Client: My target is a Lin0512 family protein from Bacillota. The site mixes greasy side chains with charges and exposed backbone, so how does a nanobody cover the hydrophobic parts without stranding polar groups?

The target, possibly a single domain, is: MKKRYIIEFGTGADLHGGNQTKAAIRAIQDATSRSCLCGLEEVLQGDPLQMHVHAKIGCTDPDSIDKEAVLSAIPVGTGEIEVVPGGLCVPGLSVPEFGQGDTIQIVIAALTVWAEVDSRASDD

The starting nanobody is: QVQLAESGGGLVQAGGSLRLSCAASGRTSSIKAMGWFRQAPGKERDFVAGIIKIDGRTYYADSVKGRFTITRDNYKNTLYLQMDSLKPEDTAVYYCKGFYVNSLRVTIEAVWGQGTLVTVSS

A model of the two together, with the target as the first chain:
């Protein structure tokens, strides 16, 4: 049985309070919703439910991430998550009339997708 | 964690219909996707149909499109496969598969049911 994999990338932002879990979910959605999954379709010929996904999340406060919530954003397959320091935190627009200023959190997701290759295709 | 139990298999004549059920138990709120697979004698386990819990999107193998329908009942935590216009080549053991979030391991894992036999005679 041979396995093949593809790496997909996404970014997500939270513009209003530095909610890193929300930004991470958006990064996963960005990585999985793009039509750039063309190579993934060729690997997954007819069985989208047999994927295994390793999600590596880069963010400025890894300990704040709700890993279960981020994992739940992966649409199909089995999966695991690793959260590491990364991403960016930048000042947002601060308007005194609205109270405290916003911090923009930018989170990066890298999805390594593994799929089983049909064993009939590998037989000789 | 999550357990799956299939039922509804049996013997049916070609052209007939059967409805398979897969009851989920345990931490069913952690389920994010479910599907049906089948294994004919001497063959590998093949995908039949799948459904995503959050938005209800469905997927079908080309060989069953238009004949099989996958649905899920949220109240009963039960997955169904309605099989119409059955053919002898549909004969197989049908397995339910679930994908769930394991909170202790912080992973998405799969679980299988025990299988239910469907035999389609000519």
């Amino acid at each position: 049985m041979k396995k093949r994999y593809i790496i997909e990338f996404g970014t997500g932002a939270d513009l209003h309070g530095g909610n890193q879990t929300k930004a991470a979910i958006r990064a996963i959605q960005d990585a999985t919703s793009r039509s750039c999954l063309c190579g993934l379709e060729e690997v997954l010929q007819g069985d989208p439910l047999q994927m295994h996904v390793h999600a590596k999340i880069g963010c400025t406060d890894p300990d704040s991430i709700d890993k279960e919530a981020v994992l739940s954003a992966i649409p199909v397959g089995t999966g695991e998550i690793e959260v590491v320091p990364g991403g960016l935190c930048v000042p947002g627009l601060s308007v005194p009339e609205f109270g405290q200023g916003d911090t923009i959190q930018i989170v990066i997701a890298a999805l390594t997708v593994w799929a089983e290759v049909d064993s009939r295709a590998s037989d000789d | 964690q999550v357990q799956l139990a299939e039922s509804g298999g049996g013997l049916v004549q070609a052209g007939g219909s059967l409805r398979l059920s897969c009851a989920a138990s345990g931490r069913t709120s952690s389920i994010k996707a479910m599907g049906w697979f089948r294994q004919a004698p001497g063959k590998e386990r093949d995908f039949v149909a799948g459904i995503i819990k959050i938005d209800g999107r469905t997927y079908y193998a080309d060989s069953v499109k238009g004949r099989f329908t996958i649905t899920r009942d949220n109240y009963k935590n039960t997955l169904y496969l309605q099989m119409d216009s059955l053919k002898p080549e549909d004969t197989a053991v049908y397995y339910c598969k679930g994908f769930y979030v394991n909170s202790l391991r912080v992973t998405i894992e799969a679980v299988w049911g025990q299988g239910t036999l469907v035999t389609v005679s000519s």

Consultant: That depends on the position. Every structure and outcome here is computed, and none is measured. Numbering runs sequentially along each chain, without an antibody scheme. Each trial changes the binder and is compared with the working design, the best so far.

Client: What about lysine 32 to leucine, phenylalanine 99 to tryptophan and serine 103 to histidine?

Consultant: That ranks far worse, with no reliable pose. In the starting design, Lys32 in CDR1 hydrogen-bonds to the backbone of target Ile74, Phe99 in CDR3 rests on target Leu49, and Ser103 grazes target Glu68. No replacement can be singled out.

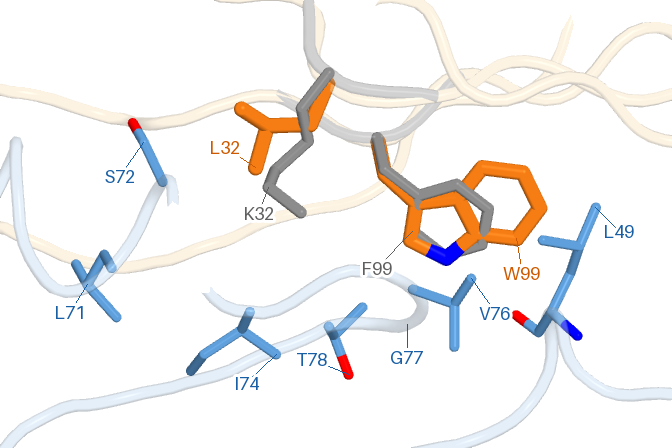
Lysine 32 to leucine and phenylalanine 99 to tryptophan, overlaid on the earlier pose near target Leu49 and Ile74, with old side chains gray, new ones orange and target residues blue. These views use one predicted model apiece and draw its polar contacts as dashes; the discussion ignores those that don't recur across predictions.

Client: Glycine 50 to alanine, arginine 57 to methionine and isoleucine 108 to aspartate?

Consultant: Expect a far weaker binder, with no dependable placement. Gly50 and Arg57 in CDR2 hardly reach the target, but Ile108 in CDR3 nestles against target Leu71, Ile74, Thr78 and Gly79. Burying a charge there is a plausible cause.

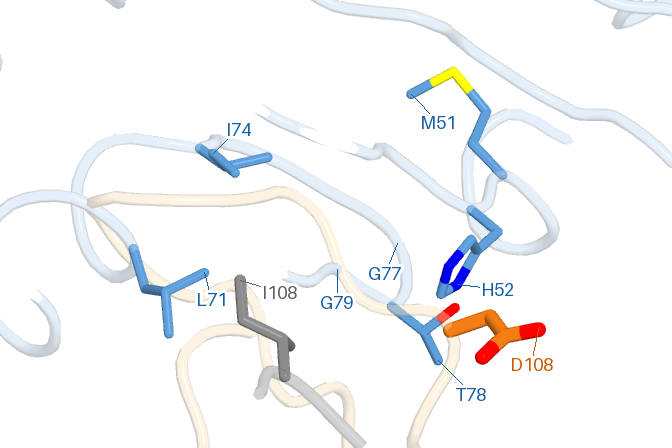
Isoleucine 108 to aspartate, overlaid on the earlier pose near target Leu71 and Ile74.

Client: Arginine 57 to tyrosine, lysine 97 to leucine and isoleucine 108 to glycine?

Consultant: The set is predicted to diminish binding greatly, leaving the pose uncertain. Glycine removes the hydrophobic side chain at 108, though the other replacements may contribute.

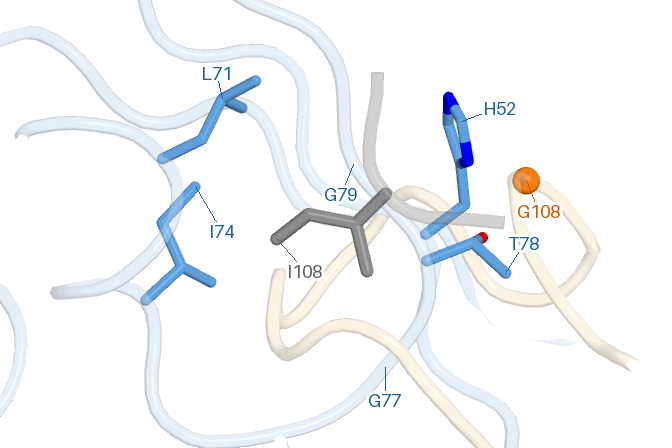
Isoleucine 108 to glycine, overlaid on the earlier pose near target Ile74 and Gly79.

Client: Lysine 32 to asparagine alone?

Consultant: It ranks far worse, and no credible pose emerges. Asparagine is probably too short to both lie along target Ser72 and Ile74 and make lysine's hydrogen bond.

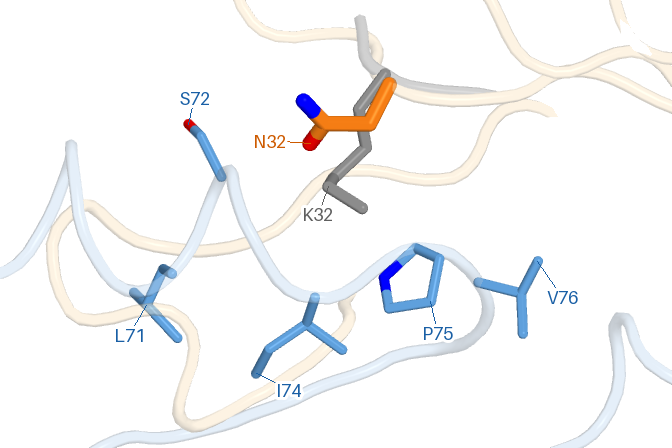
Lysine 32 to asparagine, overlaid on the earlier pose near target Ser72 and Ile74.

Client: Isoleucine 108 to phenylalanine?

Consultant: A much weaker binder is expected, again without a settled pose. Hydrophobicity alone seems insufficient. The ring may fit poorly and disturb this residue's backbone hydrogen bond with target Gly79.

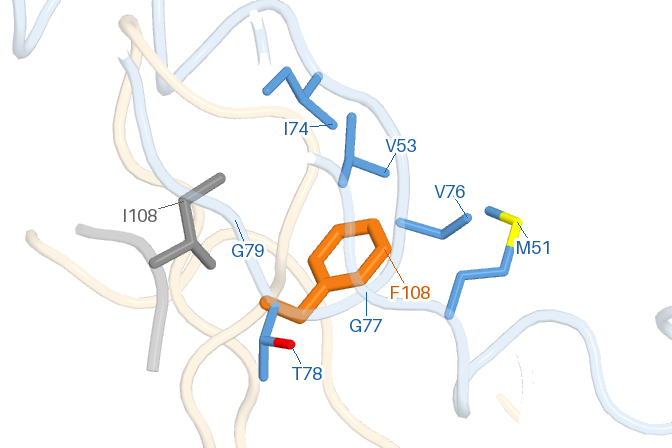
Isoleucine 108 to phenylalanine, overlaid on the earlier pose near target Ile74 and Gly79.

Client: Lysine 97 to histidine, leucine 104 to glutamate and alanine 110 to threonine, all in CDR3?

Consultant: This ranks better and becomes the working design. His97 settles against target Leu49, which lysine only brushed, as does the binder's Trp112. Glu104 makes no lasting contact, and Thr110 skims target Leu49 and Thr78. The credit cannot be divided.

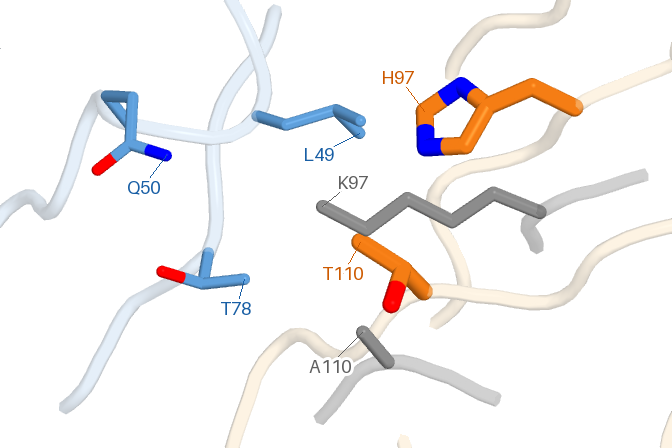
Lysine 97 to histidine and alanine 110 to threonine, with target Leu49 and Thr78.

Client: Isoleucine 52 to tryptophan, tyrosine 59 to phenylalanine and threonine 107 to alanine?

Consultant: Together they are predicted to diminish binding. In CDR2, residue 52 still meets target Pro75 and Val76, and residue 59 still meets target Leu44. Residue 107 stays marginal, so the contacts leave the loss unexplained.

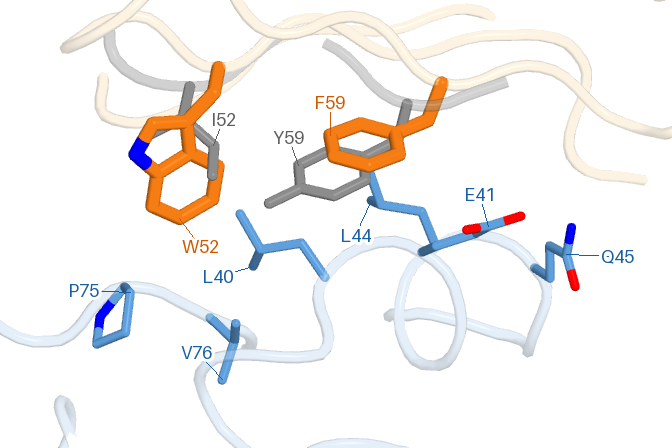
Isoleucine 52 to tryptophan and tyrosine 59 to phenylalanine, with target Leu44, Pro75 and Val76.

Client: Threonine 110 back to alanine?

Consultant: It ranks about the same, and Thr110 stays. Only a faint touch on target Leu49 disappears, so threonine probably contributed little to the earlier gain.

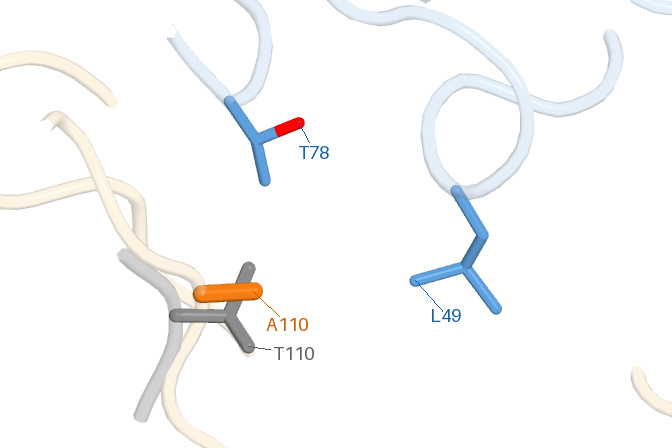
Threonine 110 to alanine, with target Leu49 and Thr78.

Client: Phenylalanine 99 to glutamine?

Consultant: That is predicted to boost binding, and it is carried forward. The ring lay against target Pro48, Val76 and Gly77. Glutamine fits against target Leu49 and Gly77 and hydrogen-bonds to the backbone of both, apparently satisfying polar groups that a ring cannot.

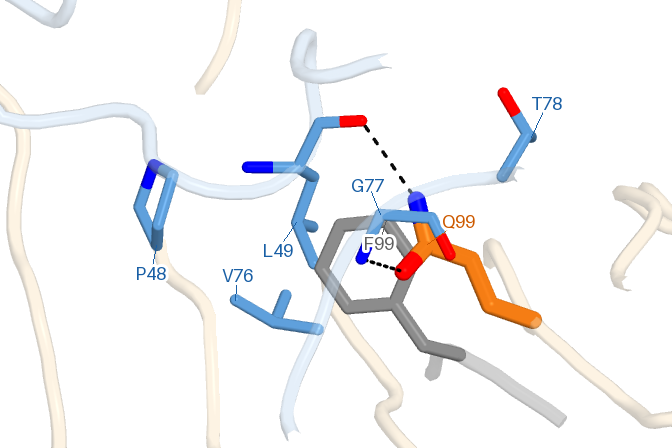
Phenylalanine 99 to glutamine, with target Leu49 and Gly77.

Client: Glycine 35 to serine, in CDR1?

Consultant: This ranks worse. Either residue only grazes target Leu49, but the binder's Lys32 slips off target Ser72 and its framework Phe47 off Leu49. Even a small side chain may shift the fit.

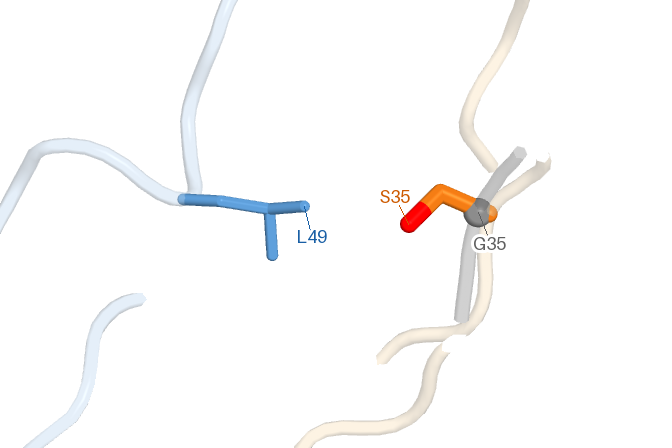
Glycine 35 to serine, with target Leu49.

Client: Tyrosine 59 to glycine?

Consultant: The expectation is a weaker binder. Tyrosine's ring covers target Pro48, whereas glycine merely brushes target Gly46. A new contact between binder Ile52 and target Pro75 apparently cannot compensate.

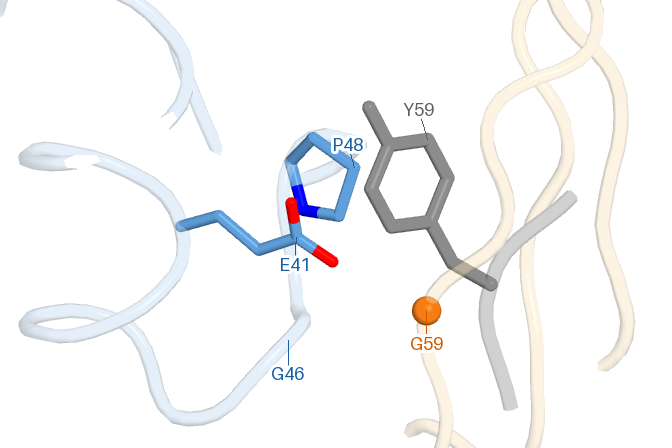
Tyrosine 59 to glycine, with target Gly46 and Pro48.

Client: Histidine 97 back to lysine?

Consultant: A stronger binder is expected, and this becomes the working design. Lysine keeps histidine's contact with target Leu49 and adds a hydrogen bond to its backbone. It hardly reached Leu49 at the start, so its value may depend on neighboring Gln99.

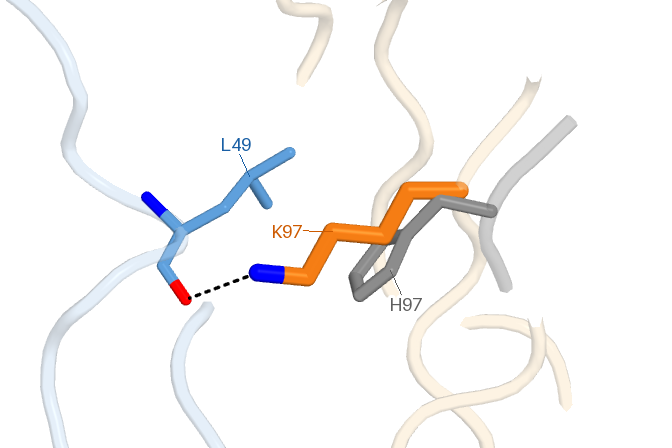
Histidine 97 to lysine, with target Leu49.

Client: Glutamine 99 to methionine?

Consultant: It ranks far worse. Methionine is similar in size and touches target Leu49, Val76 and Gly77, but both hydrogen bonds to the backbone vanish. That suggests the amide is what matters.

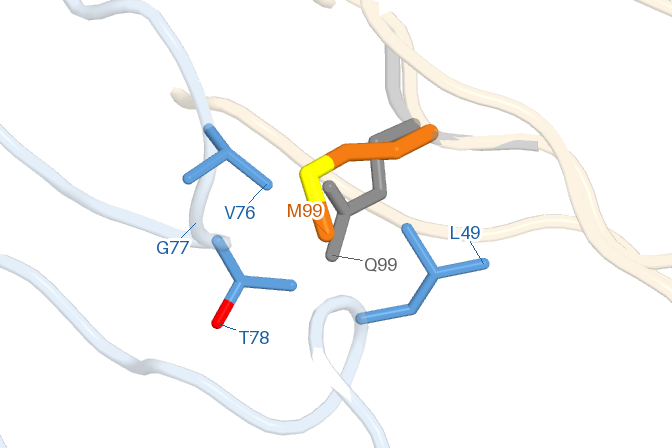
Glutamine 99 to methionine, with target Leu49, Val76 and Gly77.

Client: Glutamate 109 to lysine, in CDR3?

Consultant: The reversal is predicted to diminish binding sharply. Both side chains only skim target Thr78, and the binder's Val106 and Thr107 even gain contacts. The interface doesn't explain it, though overall charge or loop shape might.

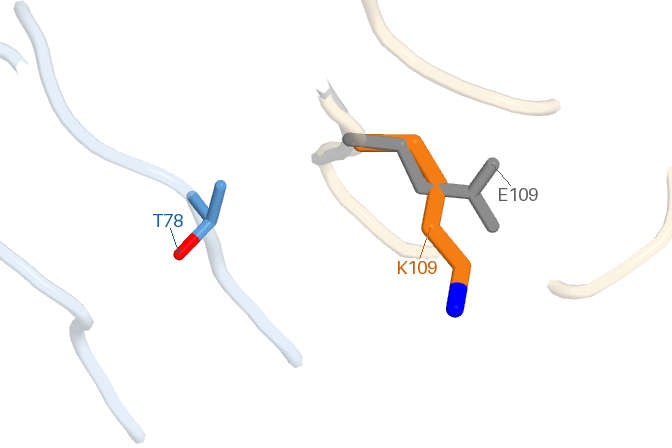
Glutamate 109 to lysine, with target Thr78.

Client: Glycine 35 to methionine?

Consultant: That should be a far weaker binder. Methionine presses on target Leu49, but the binder's Lys97 loses its hydrogen bond there, and both Lys97 and Gln99 lose their packing on it. As with serine, glycine seems preferable because it leaves room.

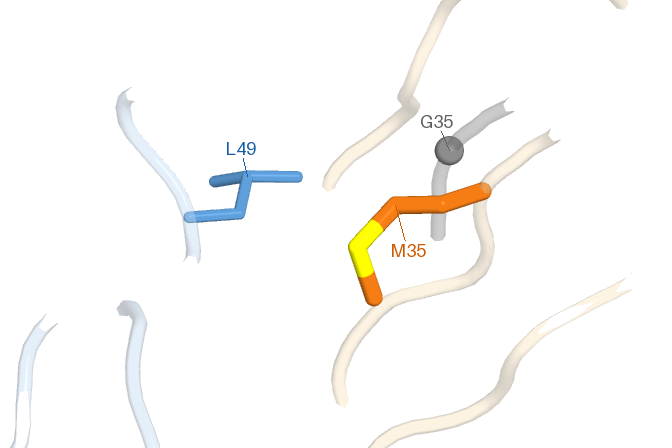
Glycine 35 to methionine, with target Leu49.

Client: Alanine 33 to leucine, isoleucine 52 to leucine and isoleucine 54 to leucine?

Consultant: The trio ranks far worse. Leu33 in CDR1 now leans on target Leu49, Leu52 keeps target Val76 but loses Pro75, and Leu54 gives up a faint touch on Pro75. Crowding near Leu49 is one possibility.

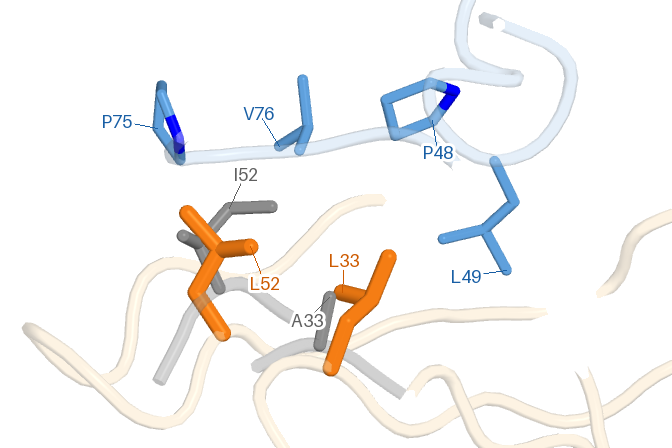
Alanine 33 to leucine and isoleucine 52 to leucine, with target Leu49, Pro75 and Val76.

Client: Isoleucine 52 to leucine by itself?

Consultant: Predicted binding is essentially unchanged, and Ile52 stays. Losing target Pro75 seems tolerable while Val76 is covered, which points to position 33, position 54 or the combination in the previous trial.

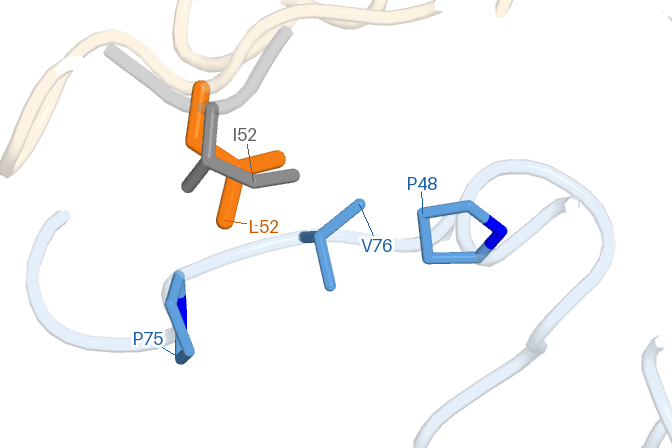
Isoleucine 52 to leucine, with target Pro75 and Val76.

Client: Tyrosine 59 to asparagine, valine 106 to histidine and threonine 107 to alanine?

Consultant: This ranks worse. Asn59 keeps target Pro48 but loses Glu41, His106 meets target Lys67 as valine did, and residue 107 remains peripheral. Losing the ring may matter, but it isn't isolated here.

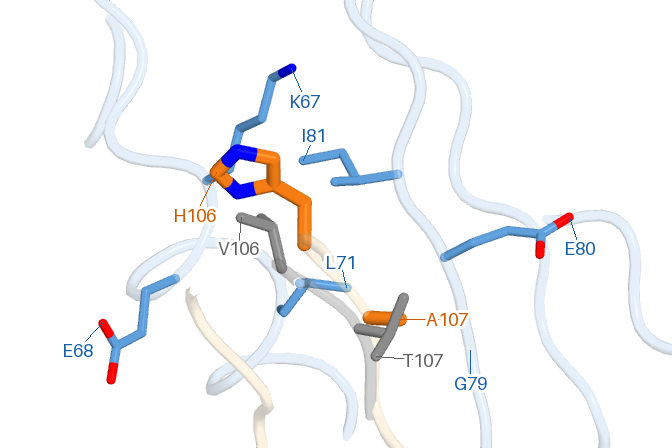
Valine 106 to histidine and threonine 107 to alanine, with target Lys67, Leu71 and Glu80.

Client: Which design comes out best?

Consultant: The one carrying phenylalanine 99 to glutamine, leucine 104 to glutamate and alanine 110 to threonine, with Lys97 restored. It ranks far better than the start, and its interface is confidently predicted.

Its sequence is: QVQLAESGGGLVQAGGSLRLSCAASGRTSSIKAMGWFRQAPGKERDFVAGIIKIDGRTYYADSVKGRFTITRDNYKNTLYLQMDSLKPEDTAVYYCKGQYVNSERVTIETVWGQGTLVTVSS

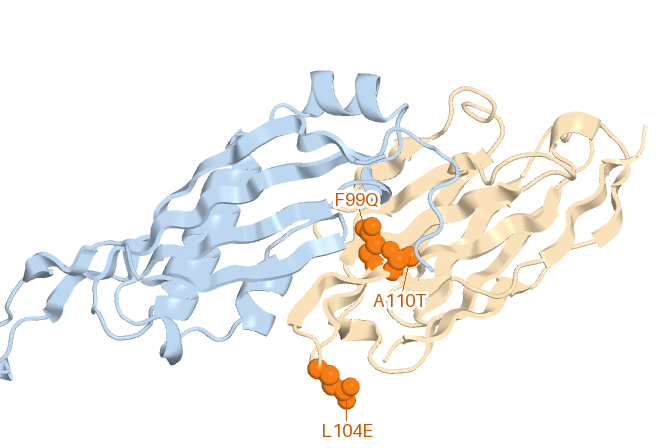
The final complex, with the target pale blue, the binder pale orange and side chains that differ from the start as orange spheres.

Client: So what does this target want from a binder?

Consultant: The predictions favor long polar side chains that reach its backbone: Lys32 for target Ser72 and Ile74, Lys97 for target Leu49, and Gln99 for Leu49 and Gly77. Around them, they favor fitted nonpolar cover, with Ile108 against target Leu71 and Ile74, isoleucine or leucine at 52 against target Val76, and Tyr59 over target Pro48.

They favor keeping Gly35 and Glu109, the latter for unclear reasons. They weigh against asparagine at 32, a purely hydrophobic side chain at 99, phenylalanine at 108, glycine at 59, and added bulk that crowds target Leu49.